User: How can a nanobody hold a site where greasy strand residues lie among charged side chains and exposed backbone? The target is an ester cyclase from Neoroseomonas eburnea, possibly just one domain.

Target: MARIRAAFPDWREEIEEVVFEADRIVVRYVSTGTQDGPFLDRPPSGAKVRVDGISIFRIADGRIAEQWCLIDDLAFFQQIRQGAG

Starting nanobody: QVQLQESGGGLVQAGDSLRLSCAASGRTSEKNITGWFRQAPGKEREFVAASALNDYLADSVKGRFTISRNNAKNTVYLQMNSLKPEDTAVYYCVAIDLGTDYDGRLFIGNPYWGQGTQVTVSS

Predicted complex (target, then binder):
Amino acid sequence: MARIRAAFPDWREEIEEVVFEADRIVVRYVSTGTQDGPFLDRPPSGAKVRVDGISIFRIADGRIAEQWCLIDDLAFFQQIRQGAG
Amino acid sequence: QVQLQESGGGLVQAGDSLRLSCAASGRTSEKNITGWFRQAPGKEREFVAASALNDYLADSVKGRFTISRNNAKNTVYLQMNSLKPEDTAVYYCVAIDLGTDYDGRLFIGNPYWGQGTQVTVSS
């Protein structure tokens, strides 16, 4: 929260799909934000990013026992590198 | 911290309807998953229904149960129609908050569970 929000104060996830199966929850989402602060030694650029992600959670004994996620880091860094356009 | 209180359980006959309510107190997020699990004697807790982006129902209750929400009251409802003896169980409300971790990834917290409400369906 603190690291991403320092550079992207408006960072948010929009849920696209939720799937329940047995003891698993799968969430597909899109993260968006605007680079208004420094990030990875790059000054604030005003770049607007849109990054796809999928997370899978497994519940056991009433708790989150595992989670796995994949996000499109390549697209994220490419959008920052290109700047605001 | 979220606290969940189920109500509406009871003893009914096969074919009857019941409506369960789950009232949440404490802070809740607009981005959450709320729902119902049930546990019959000697069995593991099983998924019944959830409300998130859409409504999700277990195959065993599709067409008979529906889930709905009143966000102003922080309450989720399970309407159970055409009840069968196989629906006999303790019904637990569950709430799962969605958030963002340090690196901007979707994070889900440990589920909050209510204390349960008994539903008994006699043949």
């Amino acid at each position: 929260m603190a690291r991403i929000r320092a550079a992207f104060p408006d960072w948010r996830e929009e849920i696209e799909e939720v799937v329940f199966e047995a003891d698993r929850i799968v969430v597909r989402y899109v993260s968006t934000g605007t680079q208004d602060g420094p990030f990875l030694d790059r000054p604030p650029s005003g770049a607007k990013v849109r990054v796809d992600g999928i997370s899978i959670f497994r519940i056991a004994d009433g708790r989150i026992a595992e989670q796995w996620c994949l996000i499109d880091d390549l697209a994220f860094f490419q959008q920052i590198r290109q700047g605001a356009g | 911290q979220v606290q969940l209180q189920e109500s509406g359980g009871g003893l009914v006959q096969a074919g009857d309807s019941l409506r369960l309510s789950c009232a949440a107190s404490g802070r809740t997020s607009e981005k959450n998953i709320t729902g119902w699990f049930r546990q019959a004697p000697g069995k593991e807790r099983e998924f019944v229904a959830a409300s998130a982006l859409n409504d999700y129902l277990a195959d065993s209750v599709k067409g008979r149960f529906t889930i709905s929400r009143n966000n102003a009251k922080n309450t989720v409802y399970l309407q159970m129609n055409s009840l069968k003896p196989e629906d006999t169980a303790v019904y637990y409300c569950v709430a799962i908050d969605l958030g963002t971790d340090y690196d901007g990834r979707l994070f889900i917290g440990n589920p909050y569970w209510g204390q349960g409400t008994q539903v008994t369906v006699s043949s």

Model: It has to cover the nonpolar patches while leaving polar groups with partners or water. All structures and binding effects here are computational predictions, not measurements. Numbering is sequential along each chain, not an antibody scheme.

User: Mutations are always on the binder, and the best design so far is the template. Evaluate L98F with Y102D in CDR3. L98 touches target I15, while Y102 touches A2 and pairs backbones with I4.

Model: Predicted affinity increases, making this the template. F98 reaches target V27 as well as I15, and D102 keeps the backbone bond. The ring may cover the greasy strands better, though neither mutation is tested alone.

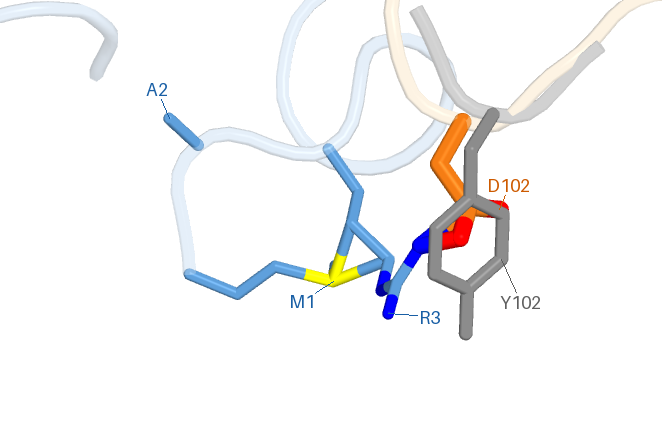
Y102D near target M1, A2 and R3, with the old side chain gray, the new orange and the target blue. Each close-up shows one of several predicted models, with close polar atoms joined by dashes; the text counts only contacts that most of the models share.

User: Would L53V with G104A strengthen the grip? L53 in CDR2 grazes target I15, and G104's backbone hydrogen-bonds to W11.

Model: No, the predicted grip weakens, so both are dropped. V53 rests against I15, and A104 touches W11 but loses the bond. The loop may need glycine's flexibility there.

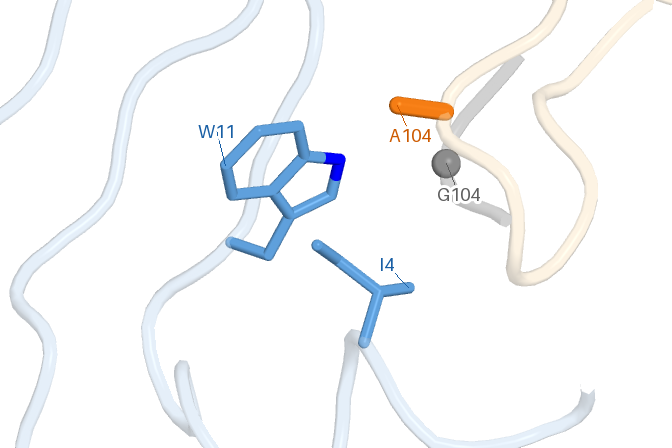
G104A with target I4 and W11.

User: How does N54H fare? This CDR2 asparagine has no lasting target contact.

Model: About equally in the prediction, so the template stays. Histidine finds no steady partner either.

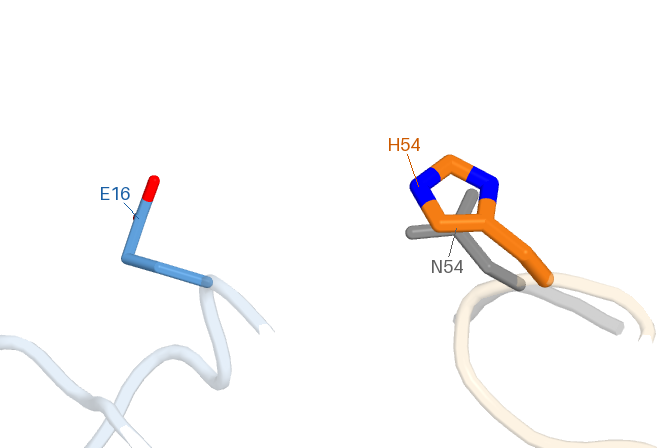
N54H with target E16.

User: Evaluate Y56I with L106D. Y56 in CDR2 touches target V18 and F20 and bonds to V18's backbone. L106 touches E13, V27 and Y29, its backbone bonding to Y29.

Model: Computed affinity shows no discernible change, and neither is kept. I56 retains the nonpolar contacts without the bond, while D106 disengages. The pose shifts, bringing binder F98 against target I25 and F57, which may compensate.

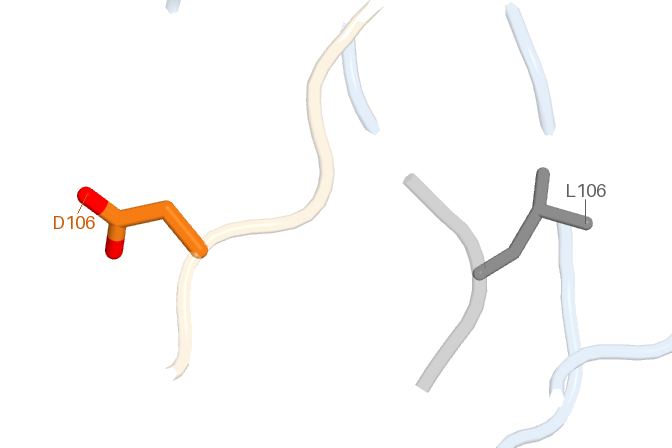
L106D, with the old binder laid onto the new pose.

User: Would F107V tighten binding? F107 only brushes target F57 and Q67.

Model: Yes, predicted binding strengthens greatly, and this becomes the template. Valine also only brushes them, but binder L106 gains a backbone bond to target S55 and R105 touches C69, while N110 and P111 loosen from I64. Removing the bulky ring probably lets the loop settle differently.

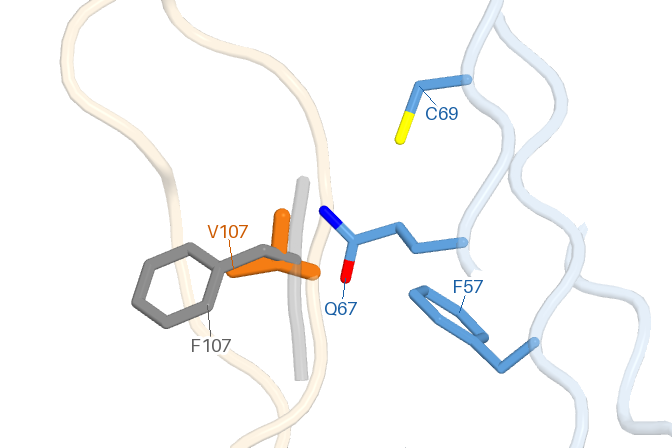
F107V with target F57, Q67 and C69.

User: How does T100Y with I108W compare? T100 hydrogen-bonds to target R5 and E13, and I108 lies against F57 and I64.

Model: It is predicted to fare far worse and is discarded. Y100 bonds to E13's backbone, and W108 touches I15, V27 and F57. The pose shifts and binder D102 loses its pairing with target I4, suggesting too much bulk at one or both positions.

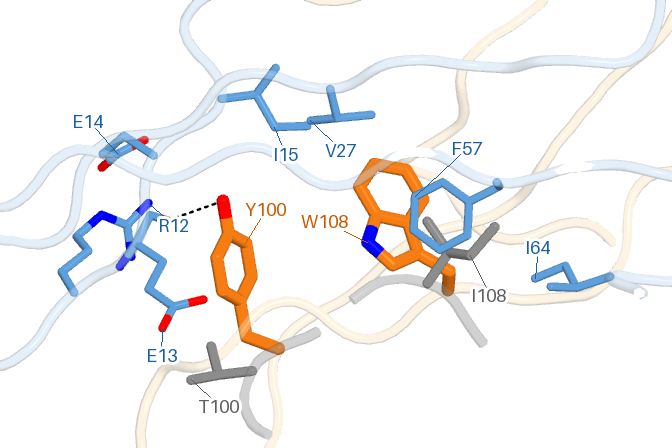
I108W and T100Y with target E13, I15, V27, F57 and I64.

User: Evaluate Y56V with L106T. Y56 still holds target V18 and F20. L106 now touches E13, I15, V27, Y29 and F57.

Model: Predicted affinity falls sharply, so the template stands. V56 keeps only F20. T106 retains the backbone bonds but nestles against Y29 alone. Both shorter side chains cover less greasy surface, a likely cause.

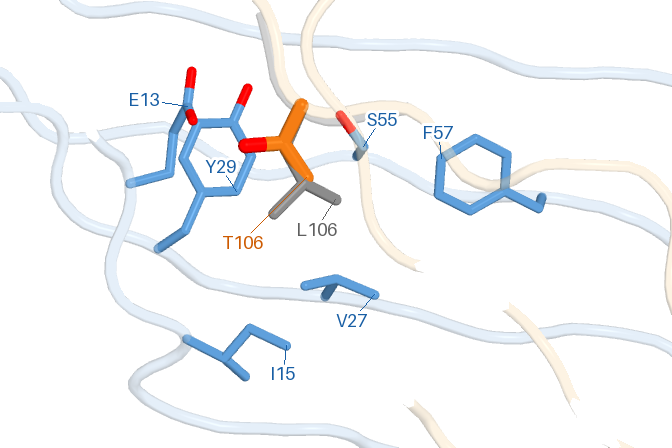
L106T with target I15, V27, Y29 and F57.

User: Would F98L with T100S improve the hold? F98 touches target I15 and V27, and T100 both touches E13 and bonds to it and R5.

Model: No, the modelled hold weakens, and both are rejected. L98 loses V27, and S100 keeps only the E13 bond. This fits a benefit from phenylalanine, though serine may share the blame.

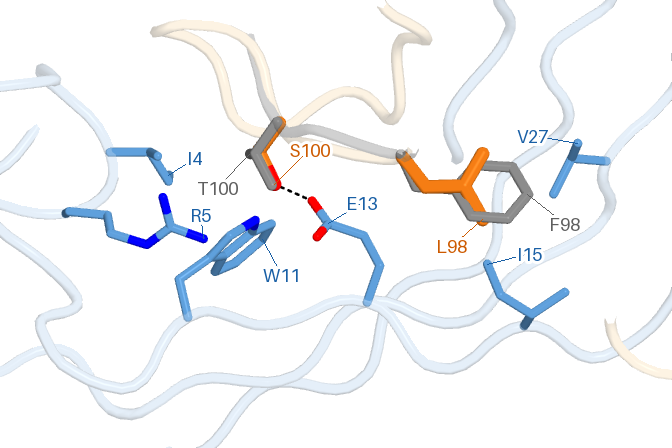
T100S and F98L with target R5, E13, I15 and V27.

User: How does L106D with N110G fare? L106 sits on the patch around target V27 and F57, while N110 skims I64.

Model: Far worse by prediction, so it is set aside. No reliable pose emerges, leaving no contacts to interpret. Burying a carboxylate could be costly, but L106D was tolerated earlier with a shifted pose, so the changed template or glycine may matter.

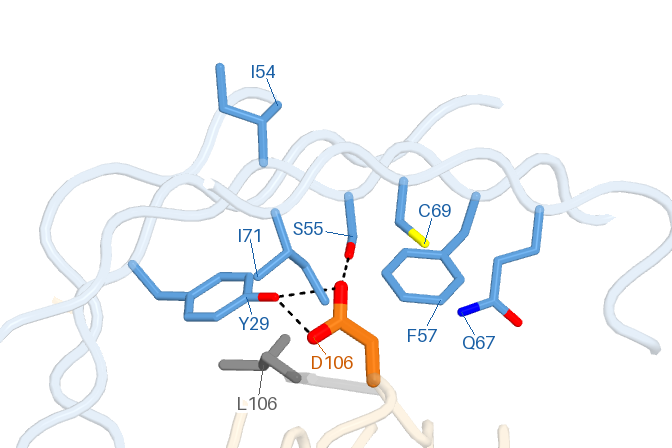
L106D with target Y29, S55 and F57.

User: Evaluate D103Y. D103 forms a salt bridge with target R3.

Model: Predicted affinity is essentially unchanged, and D103 stays. Tyrosine trades the bridge for contact with M1, so that charge pair seems replaceable.

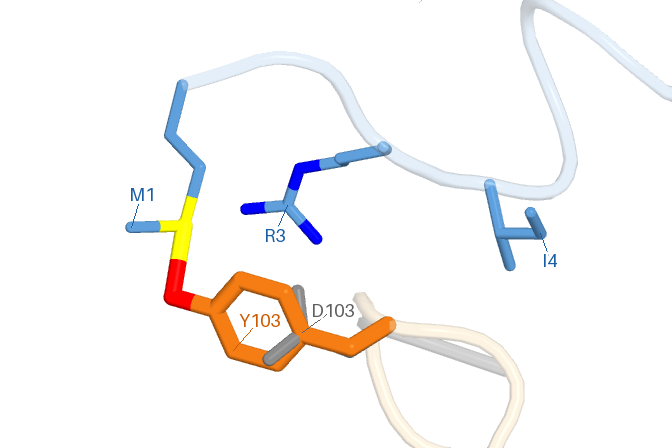
D103Y with target M1, R3 and I4.

User: Would K31R in CDR1 strengthen binding? K31 sits near the target's similarly charged R12.

Model: No, computed binding stays roughly level, so it isn't adopted. R31 gains a salt bridge to E13 and a bond to its backbone, perhaps barely repaying the water they displace.

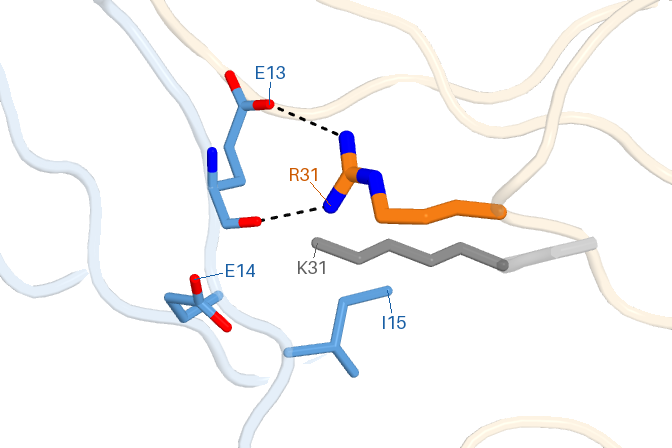
K31R with target E13, E14 and I15.

User: How does I33R compare? I33 in CDR1 leans on target F20.

Model: It fares far worse in the model, and I33 remains. Arginine loses F20 and merely grazes I15, while binder R105 loses target I71. A long, charged side chain probably suits this greasy patch poorly.

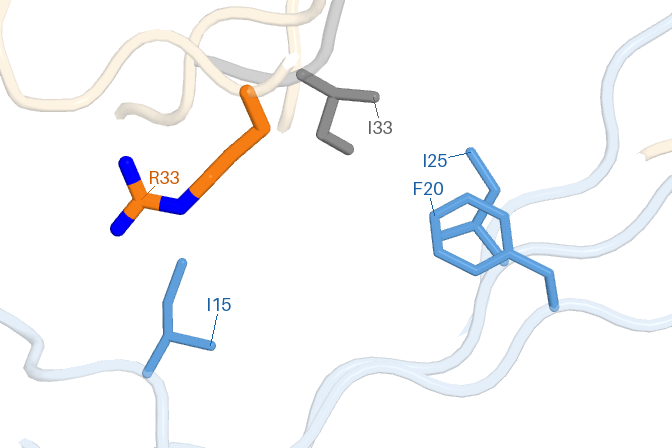
I33R with target I15, F20 and I25.

User: Evaluate D102W. D102 now forms a salt bridge with target R3, besides pairing with I4.

Model: There is no clear effect on predicted affinity, and the template is unchanged. Tryptophan spreads over M1, A2 and R3 and pairs backbones with R3 and I4. The backbone may matter more here than the side chain.

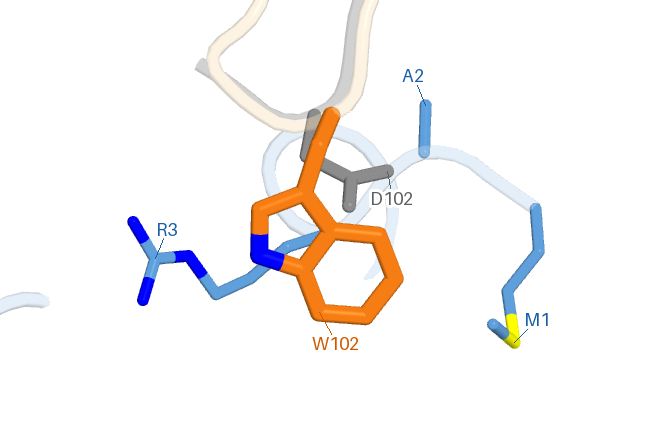
D102W with target M1, A2 and R3.

User: Would R105N with P111L strengthen the grip? R105 touches target C69 and I71, and P111 touches R63.

Model: Yes, the predicted grip strengthens, giving a new template. N105 keeps only C69, L111 adds I64, and binder I33 reaches target V18. Leucine's reach or the removal of arginine's charge could explain it, but the two aren't separated.

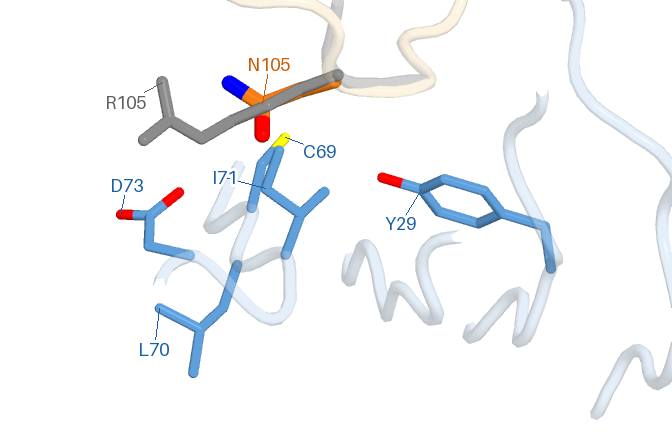
R105N with target C69, L70 and I71.

User: How does D101N with D102Y fare? D101 lightly brushes target I4, while D102 touches M1 and pairs with I4.

Model: About equally, as computed, so neither carries forward. N101 skims M1 and I4, and Y102 touches A2 and R3 with the pairing intact. These acidic charges appear dispensable.

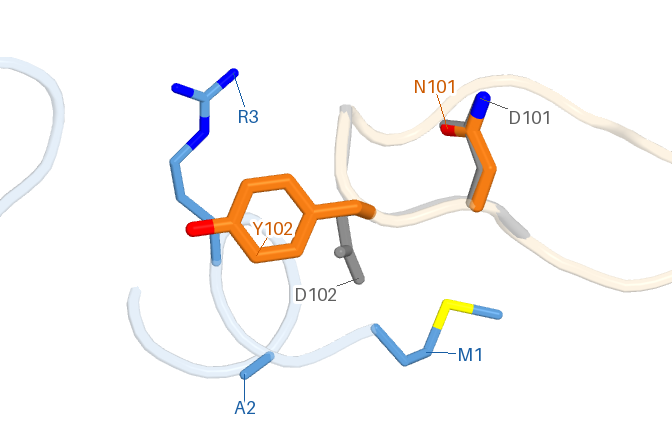
D102Y and D101N with target M1, A2 and R3.

User: Evaluate D102F with I108W. D102 still meets target M1 and I4, and I108 meets F57 and I64.

Model: Predicted affinity drops steeply, and both are discarded. F102 touches R3 and keeps the pairing. W108 retains F57 and I64 and adds a backbone bond to Q67, but binder L106 loses target I15 and F57. Since other aromatics are tolerated at 102, crowding by tryptophan at 108 is the likelier cause.

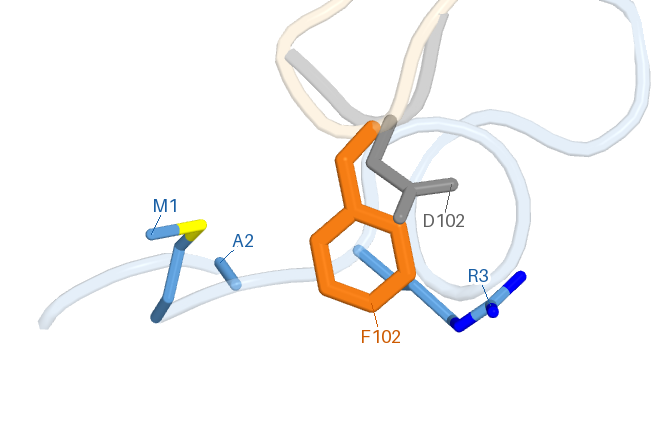
D102F with target M1, A2 and R3.

User: Which design is best overall, and what does this target want?

Model: The best carries L98F, Y102D, R105N, F107V and P111L, and is predicted to bind far better than the start.

Final nanobody: QVQLQESGGGLVQAGDSLRLSCAASGRTSEKNITGWFRQAPGKEREFVAASALNDYLADSVKGRFTISRNNAKNTVYLQMNSLKPEDTAVYYCVAIDFGTDDDGNLVIGNLYWGQGTQVTVSS

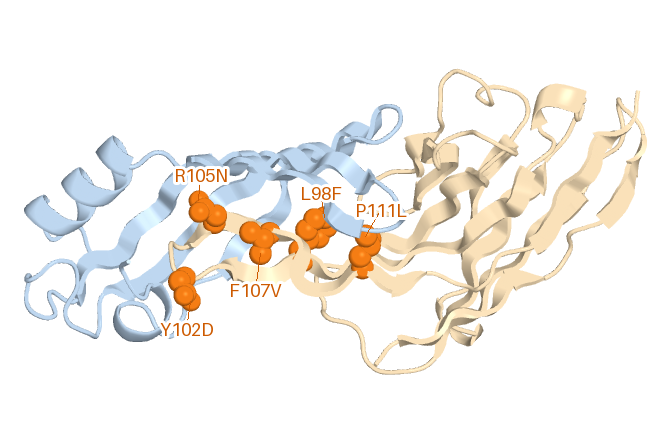
The final complex, with the target pale blue, the binder pale orange and the changed side chains as orange spheres.

The predictions favor well-fitted nonpolar side chains over the target's strands. Binder I33, F47, A50 and Y56 cover target F20, with I33 and Y56 also reaching V18. F98 and L106 share target I15 and V27, L106 extends to Y29 and F57, and I108 and L111 meet at I64. Valine is strongly preferred to phenylalanine at 107.

Hydrogen bonds complete the modelled interface: binder T100 to target E13, and the backbones of binder 102, G104 and L106 to target I4, W11, and Y29 and S55, respectively. Binder positions 31, 54 and 101 to 103 tolerate the changes tried, and salt bridges there show no clear benefit.

The predictions argue against arginine at 33 and, less certainly because these mutations come in pairs, against tryptophan at 108, replacing T100 or G104, and shortening Y56, F98 or L106.